Biochemist: Which surface of the target, a bacterial PadR N-terminal domain-containing transcription regulator, does this antibody Fv cover?

Target: MVNKISSDLLRGHTDTIILKLLQSGDKYGYEISKLIHANSGGEYELKEATMYSSLKRLEHDGNITSYWGDETQGGRRKYYKVTARGRETYELNKENWESAKRILDHLL

Starting Fv: VH: EVQLVQSGAEVKKPGSSVKVSCKASGGTIGDYYVSWVRQAPGQGLEWMGGIWATYGEINYAQKFQGRVTITADESTSTAYMELSSLRSEDTAVYYCARSLGNFPFALASWGQGTLVTVSS VL: NFMLTQPHSVSESPGKTVTISCTRSSGSIGNYGVYWYQQRPGSAPTTVIYRNNKRPSGVPDRFSGSIDSSSNSASLTISGLKTEDEADYYCQSLPNSVPSLVFGGGTKLTVL

The predicted pose of the binder on its target:
Amino acid sequence: MVNKISSDLLRGHTDTIILKLLQSGDKYGYEISKLIHANSGGEYELKEATMYSSLKRLEHDGNITSYWGDETQGGRRKYYKVTARGRETYELNKENWESAKRILDHLL
Amino acid sequence: EVQLVQSGAEVKKPGSSVKVSCKASGGTIGDYYVSWVRQAPGQGLEWMGGIWATYGEINYAQKFQGRVTITADESTSTAYMELSSLRSEDTAVYYCARSLGNFPFALASWGQGTLVTVSS
Amino acid sequence: NFMLTQPHSVSESPGKTVTISCTRSSGSIGNYGVYWYQQRPGSAPTTVIYRNNKRPSGVPDRFSGSIDSSSNSASLTISGLKTEDEADYYCQSLPNSVPSLVFGGGTKLTVL
């Protein structure tokens, strides 16, 4: 699958994007991938390796937790839940992005 | 302005439990992360745990895991902290504090404190 | 597990400037945010600094916070000292992975 936007432009924002998605409820990995693709208007496909690397980092840093859900036809799914720390991280990252956007608007 | 008003002082015997209330006036308790912090006489501040009722998140400090229960009642806008198996070293002033907006660990508004004395 | 170390006491004259340090024993101090609380005798604490250097509404700008990565410490600086600044001051920060607040031992500020 080919991204319509350079991954370099979105690098460093994967954690924040995932934290945003988890604000609306607990999700499993495939669901996160689907929502990123849909919410970007089909213009961005987050690679599975990059997504799970971000999920691992977010959990290690206390921004999310995980648990196993009920069995389905495809087996049990691992769900991710944002923590209070993760909500704070999202707010800080959003503030930093808004500052960066303002600075770039003046420079470009 | 949201104020946090706590229940009155209590004297308890060792081995019993105490439940301290923290009522938000002029606002909704679940909109904020509410922390419980205690301070023994002449000592510093010690975090016990907290709750963000809107998100169903409850956290406990490891030292108190198994002895502390933190709850909230949205209909009365009141948070509660219950500490069981009381010991003399649990004698302290117990504070509730609400978060500064979406920064749950910035303890912005504090209740007046509740003195709990544990003596035989 | 980490500790936040503060001096036990500091003193300074009215109108002068004082700095209270808060040193973190493990993990980078800049990664976790530092919060400062003032507690006057007989009163509940109040927040004077959050997230390293931000002031809540109503806190005078003579209160400022800073981070020094080289010494792994944070500082609360109070300029133009007033007698009402006489209080205990606590720093607070977070461990890496779990929501668990850690307070420093507190610093008694005397304004002479």
């Amino acid at each position: 699958m080919v991204n319509k936007i350079s991954s370099d432009l979105l690098r460093g924002h994967t954690d924040t994007i995932i934290l945003k998605l988890l604000q609306s409820g607990d999700k499993y990995g495939y669901e996160i991938s689907k929502l990123i693709h849909a919410n970007s208007g089909g213009e961005y496909e987050l690679k599975e390796a990059t997504m799970y690397s971000s999920l691992k980092r977010l959990e290690h840093d206390g921004n999310i937790t995980s648990y196993w859900g009920d069995e389905t036809q495809g087996g049990r799914r691992k769900y991710y839940k944002v923590t209070a720390r993760g909500r704070e991280t999202y707010e800080l990252n959003k503030e930093n992005w808004e500052s960066a956007k303002r600075i770039l608007d003046h420079l470009l | 302005e949201v104020q946090l008003v706590q229940s009155g002082a209590e004297v308890k015997k060792p081995g019993s439990s105490v439940k301290v209330s923290c009522k938000a006036s002029g606002g909704t308790i679940g909109d904020y992360y509410v922390s419980w912090v205690r301070q023994a006489p002449g000592q510093g501040l010690e975090w016990m745990g907290g709750i963000w009722a809107t998100y169903g998140e409850i956290n406990y400090a490891q030292k108190f895991q198994g002895r502390v229960t933190i709850t909230a009642d949205e209909s009365t806008s009141t948070a509660y902290m219950e500490l069981s198996s009381l010991r003399s070293e649990d004698t302290a002033v117990y504070y509730c504090a609400r978060s500064l907006g979406n920064f749950p660990f910035a303890l912005a508004s504090w209740g007046q404190g509740t003195l709990v004395t544990v003596s035989s | 597990n980490f500790m936040l170390t503060q001096p036990h006491s500091v003193s300074e004259s009215p109108g002068k400037t004082v700095t209270i340090s808060c040193t973190r024993s493990s993990g980078s101090i800049g990664n976790y945010g530092v919060y400062w609380y003032q507690q006057r005798p007989g009163s509940a604490p109040t927040t004077v600094i959050y997230r390293n250097n931000k002031r809540p509404s109503g806190v005078p700008d003579r209160f400022s916070g800073s981070i020094d990565s080289s010494s792994n410490s944070a500082s609360l600086t109070i300029s133009g000292l007033k007698t009402e600044d006489e209080a205990d001051y606590y720093c607070q920060s977070l461990p890496n992975s779990v929501p668990s607040l850690v307070f420093g031992g507190g610093t008694k500020l005397t304004v002479l």

Structural biologist: Mainly a helix face running from Ala84 to Asn96, plus a patch around Asp61. Numbering is sequential along each chain, and antibody residues are marked VH or VL. Every structure and binding effect here is computed, not measured.

Biochemist: The first trial pairs VH Asn102Tyr with VH Pro104Asn in CDR-H3. What happens?

Structural biologist: Predicted affinity decreases sharply. In the starting design, VH Asn102 hydrogen-bonds to target Glu91, and VH Pro104 rests against target Ala84 and Glu88. The variant cannot be placed reliably, and neither mutation can be blamed alone.

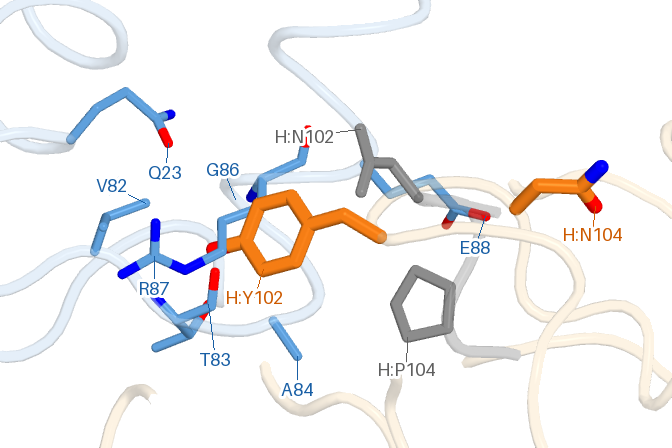
VH Asn102Tyr and Pro104Asn overlaid on the earlier pose near target Ala84, Arg87 and Glu88, with old side chains gray, new ones orange and target residues blue. Throughout, dashed lines are the polar contacts of just the one model drawn; the description keeps to bonds found in a majority of the models.

Biochemist: What about VH Phe105Asn, in the same loop?

Structural biologist: By the model, it is far less likely to bind. The original ring lies against target Ala84 and Arg85. The variant has no dependable pose, but a small polar amide probably cannot replace that nonpolar contact.

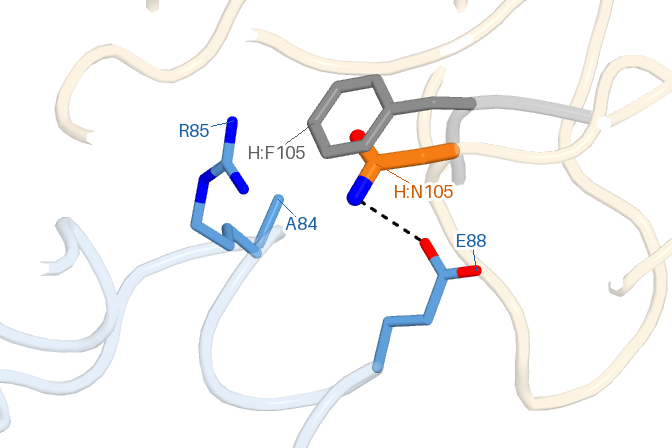
VH Phe105Asn with target Ala84, Arg85 and Glu88.

Biochemist: And VH Glu57Tyr, in CDR-H2?

Structural biologist: The calculation strongly disfavors it. The glutamate touches target Thr83 and Ala84 and hydrogen-bonds to the latter's backbone. Carboxylates suit the exposed amides at a helix's start, a role tyrosine may be unable to fill, though its placement is uncertain.

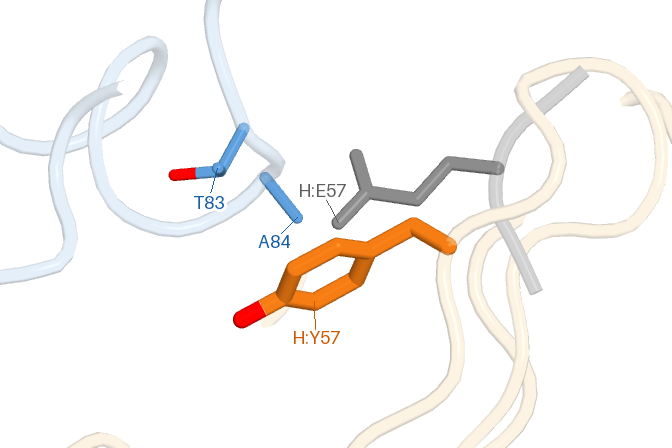
VH Glu57Tyr beside target Thr83 and Ala84.

Biochemist: How does VH Phe103Ser fare in CDR-H3?

Structural biologist: It is predicted to bind much more tightly and becomes the running best. Phenylalanine leans on target Glu88 and Leu92, whereas serine hydrogen-bonds to Glu88. That glutamate also gains a backbone hydrogen bond from VH Phe105 and packing against both that residue and VL Tyr35. Removing the ring seemingly lets it settle among polar partners.

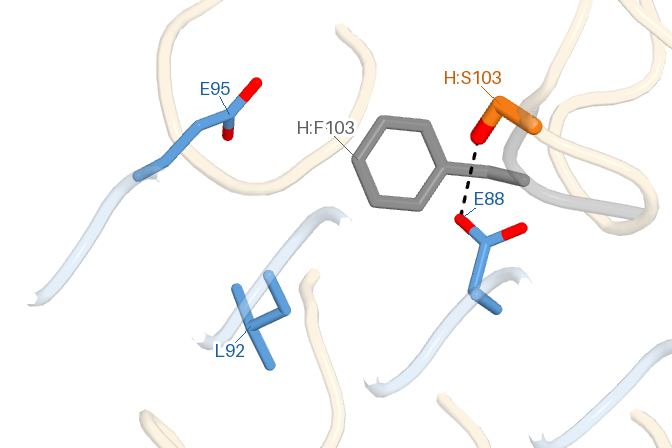
VH Phe103Ser with target Glu88, Leu92 and Glu95.

Biochemist: On that background, what does VL Pro95Leu do in CDR-L3?

Structural biologist: Predicted affinity is essentially unchanged, so proline stays. Either residue hydrogen-bonds to target Arg85 through its backbone, which may explain the tolerance. A backbone bond from VL Val98 to that arginine disappears without evident cost.

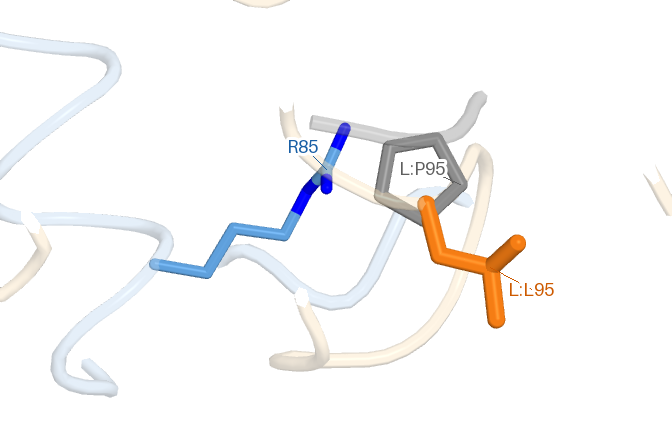
VL Pro95Leu near target Arg85.

Biochemist: And VL Val98Gly, along the same loop?

Structural biologist: The modelled interaction gets stronger, and the mutation is carried forward. Glycine keeps the backbone bond to target Arg85 and adds one to the backbone of target Asp61, while VL Leu94 comes against the arginine. Glycine's flexibility plausibly lets the loop approach more closely.

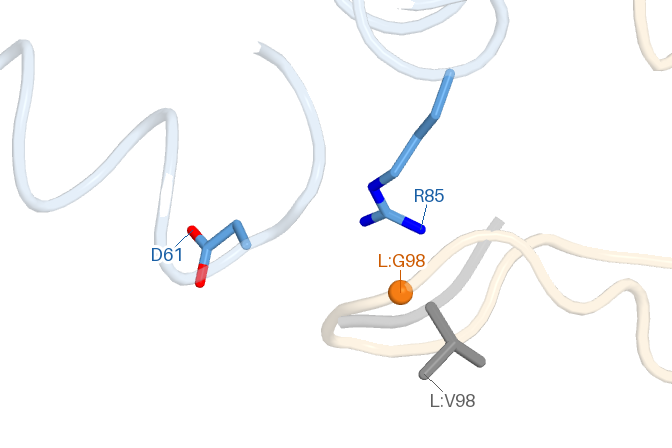
VL Val98Gly with target Asp61 and Arg85.

Biochemist: What comes of combining VH Ser103Ile and VH Phe105Pro?

Structural biologist: The pair is predicted to bind far more weakly than the running best. Isoleucine meets target Glu91 and proline meets target Glu88, but both positions lose their hydrogen bonds to Glu88: isoleucine has no hydroxyl, and proline no backbone NH. Packing against target Ala84, Arg85 and Arg87 also suffers. A new salt bridge from VL Arg51 to Glu88 evidently cannot compensate.

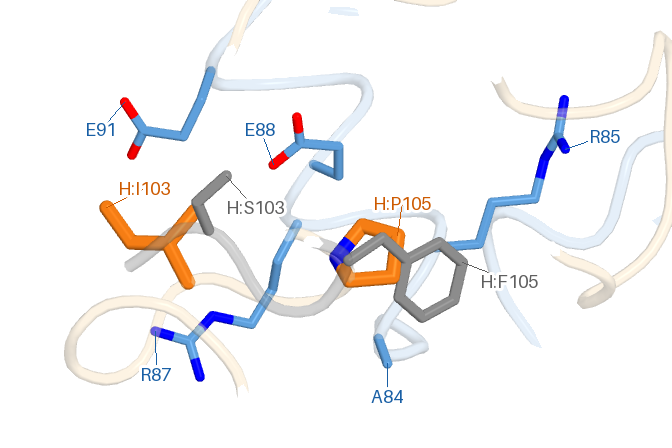
VH Ser103Ile and Phe105Pro with target Ala84, Arg85, Glu88 and Glu91.

Biochemist: How about VH Asn102Ser?

Structural biologist: The calculation shows no real preference, and asparagine remains. Serine also hydrogen-bonds to target Glu91, with less packing there, while VH Pro104 picks up contact with target Arg87. One small polar residue seems to stand in for another.

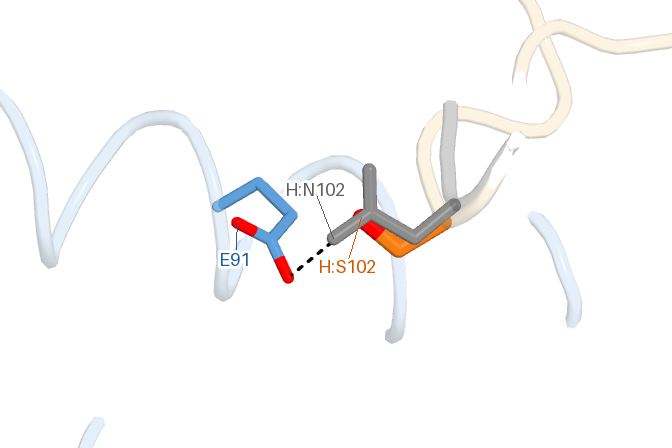
VH Asn102Ser beside target Glu91.

Biochemist: What does VH Ser103Leu do?

Structural biologist: It greatly decreases predicted affinity. Leucine presses against target Glu88 and Glu91 without serine's hydrogen bond, and VL Tyr35 and VL Arg51 lose their respective packing against those glutamates. Taken with phenylalanine and isoleucine, this suggests that hydrophobic bulk suits this acidic spot poorly.

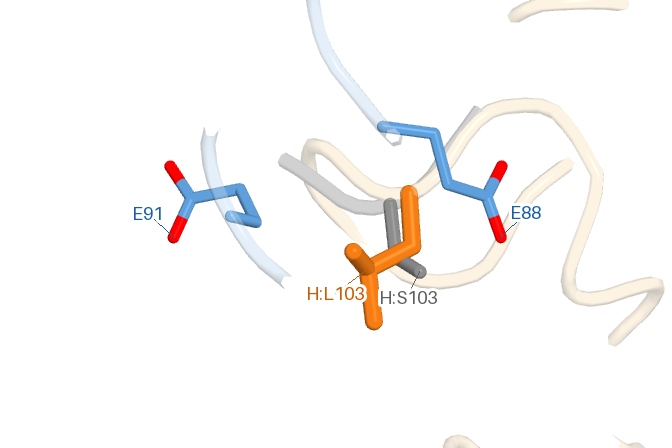
VH Ser103Leu with target Glu88 and Glu91.

Biochemist: And VL Arg51Lys, in CDR-L2, together with VL Gly98Arg?

Structural biologist: The modelled interaction gets much weaker. Lysine preserves the contacts with target Glu91, Leu92 and Glu95, even adding a salt bridge to Glu91. However, VL Arg98 only grazes target Arg85 and loses glycine's backbone bonds, and VH Ser103 releases target Glu88. That casts suspicion on VL Gly98Arg, although the trial does not isolate it.

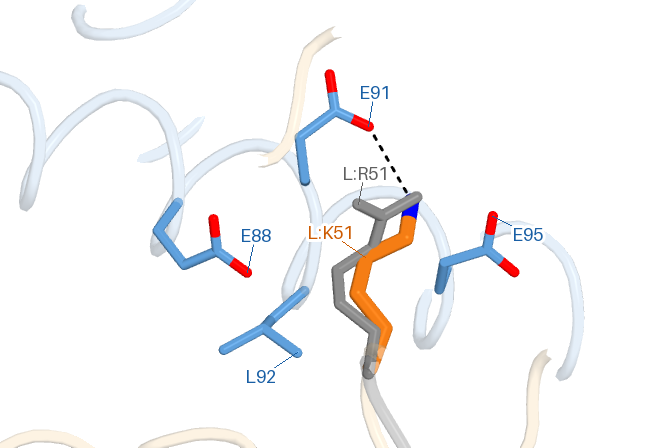
VL Arg51Lys with target Glu88, Glu91, Leu92 and Glu95.

Biochemist: What about VH Ser99Gly with VH Phe105Met, both in CDR-H3?

Structural biologist: This pair is favored by the calculation, and both join the running best. Methionine retains the contacts with target Ala84 and Arg85 and the backbone bond to target Glu88, and also lies against that glutamate. Target Arg87 trades contact with VH Tyr55 for VH Pro104. A flexible nonpolar chain may fit the helix better, but VH position 99, with no steady target contact before or after, could contribute through loop shape.

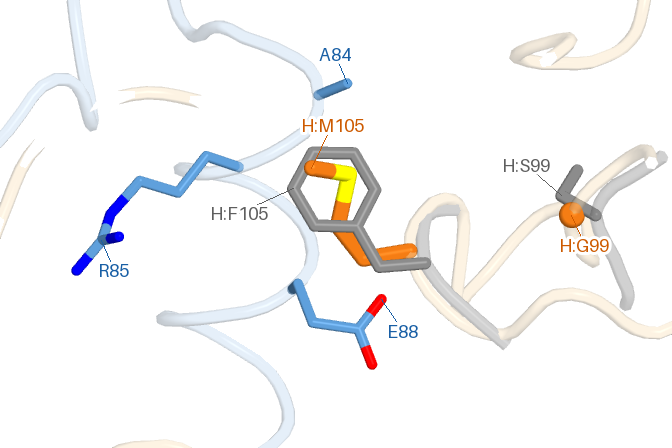
VH Ser99Gly and Phe105Met with target Ala84, Arg85 and Glu88.

Biochemist: How do VH Tyr55Asp, in CDR-H2, and VL Gly98Thr fare together?

Structural biologist: That variant is less likely to bind, by the model. Aspartate keeps tyrosine's backbone bond to target Lys81. Threonine keeps the one to target Arg85 but loses the one to target Asp61. This fits a preference for glycine, though the aspartate may share responsibility.

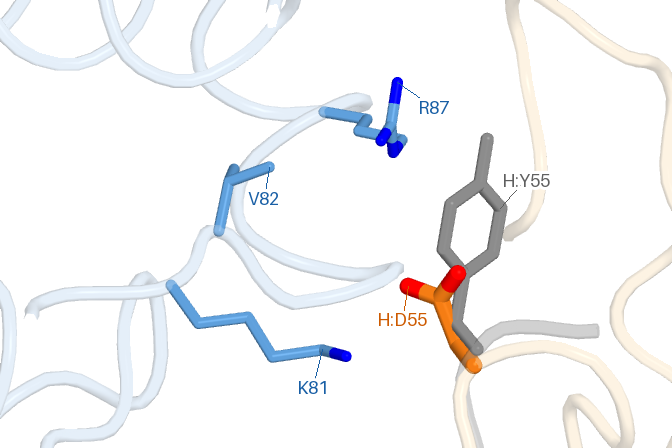
VH Tyr55Asp near target Lys81, Val82 and Arg87.

Biochemist: And VH Asn102Arg?

Structural biologist: Predicted binding stays about level, so it is not kept. Asparagine's contact with target Glu91 becomes a salt bridge, but arginine also approaches the positive target Lys94. Attraction and repulsion may cancel.

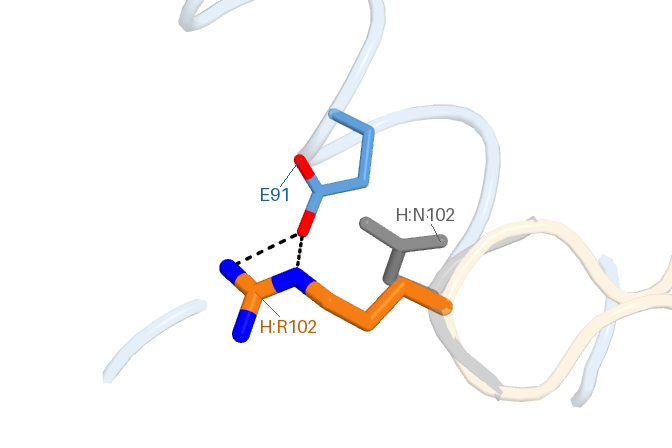
VH Asn102Arg beside target Glu91.

Biochemist: What happens with VH Ala106Asp, in CDR-H3?

Structural biologist: It is predicted to bind more weakly. Both residues merely brush target Glu88, which gains a salt bridge with VL Arg51, so the contacts do not explain the result. Placing another negative charge near that glutamate may be costly.

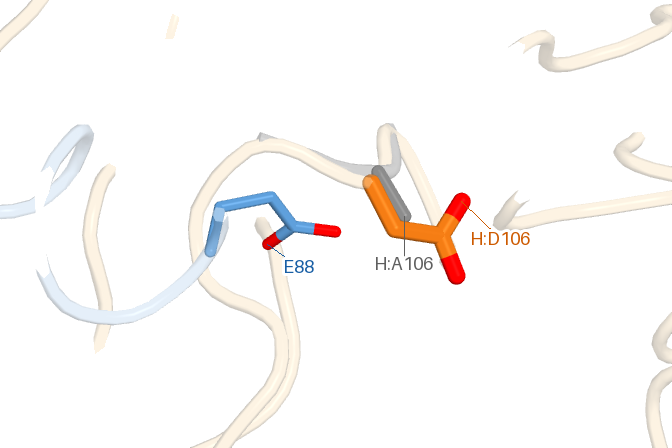
VH Ala106Asp near target Glu88.

Biochemist: And VL Tyr35Phe, in CDR-L1?

Structural biologist: The modelled interaction is about as strong as before, and tyrosine stays. The ring still touches target Glu88, but the hydrogen bond goes with the hydroxyl. A new salt bridge from VL Arg51 to that glutamate may offset the loss.

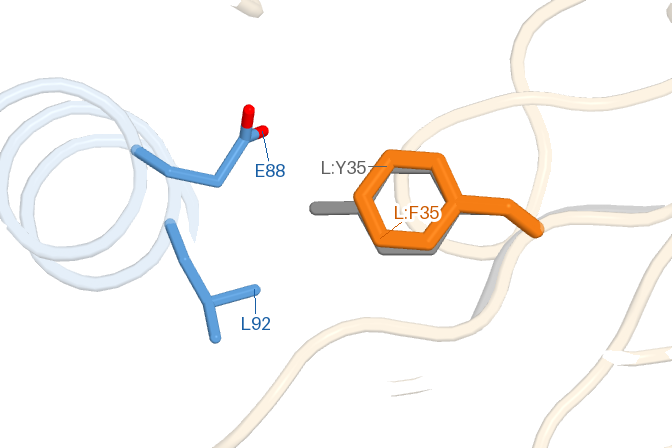
VL Tyr35Phe with target Glu88 and Leu92.

Biochemist: Which design ranks highest overall?

Structural biologist: The one carrying VH Ser99Gly, Phe103Ser and Phe105Met with VL Val98Gly. It is predicted to bind far more tightly than the start, and its interface is modelled with confidence.

Its sequence: VH: EVQLVQSGAEVKKPGSSVKVSCKASGGTIGDYYVSWVRQAPGQGLEWMGGIWATYGEINYAQKFQGRVTITADESTSTAYMELSSLRSEDTAVYYCARGLGNSPMALASWGQGTLVTVSS VL: NFMLTQPHSVSESPGKTVTISCTRSSGSIGNYGVYWYQQRPGSAPTTVIYRNNKRPSGVPDRFSGSIDSSSNSASLTISGLKTEDEADYYCQSLPNSGPSLVFGGGTKLTVL

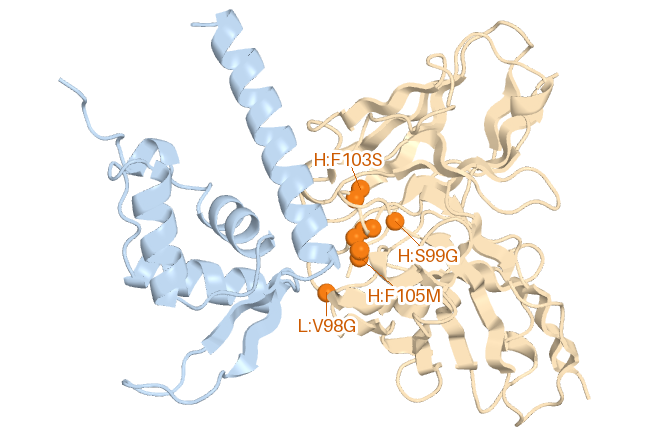
The whole final complex, with the target pale blue, the binder pale orange and side chains that differ from the start as orange spheres.

Biochemist: So what does this target want from a binder?

Structural biologist: The predictions favor hydrogen-bond donors around target Glu88, especially a small serine at VH 103 and a free backbone NH at VH 105. Around target Ala84 and Arg85, they favor nonpolar cover from VH 105, best as methionine alongside VH Gly99, and keeping VH Glu57 at the helix's start. Glycine is preferred at VL 98, where the backbone reaches target Asp61 and Arg85.

There is latitude for serine or arginine at VH 102, leucine at VL 95 and phenylalanine at VL 35, and an extra salt bridge is no guarantee of a predicted gain. The calculations argue against hydrophobic bulk at VH 103, asparagine at VH 105, tyrosine at VH 57 and aspartate at VH 106, and, less directly, against proline at VH 105.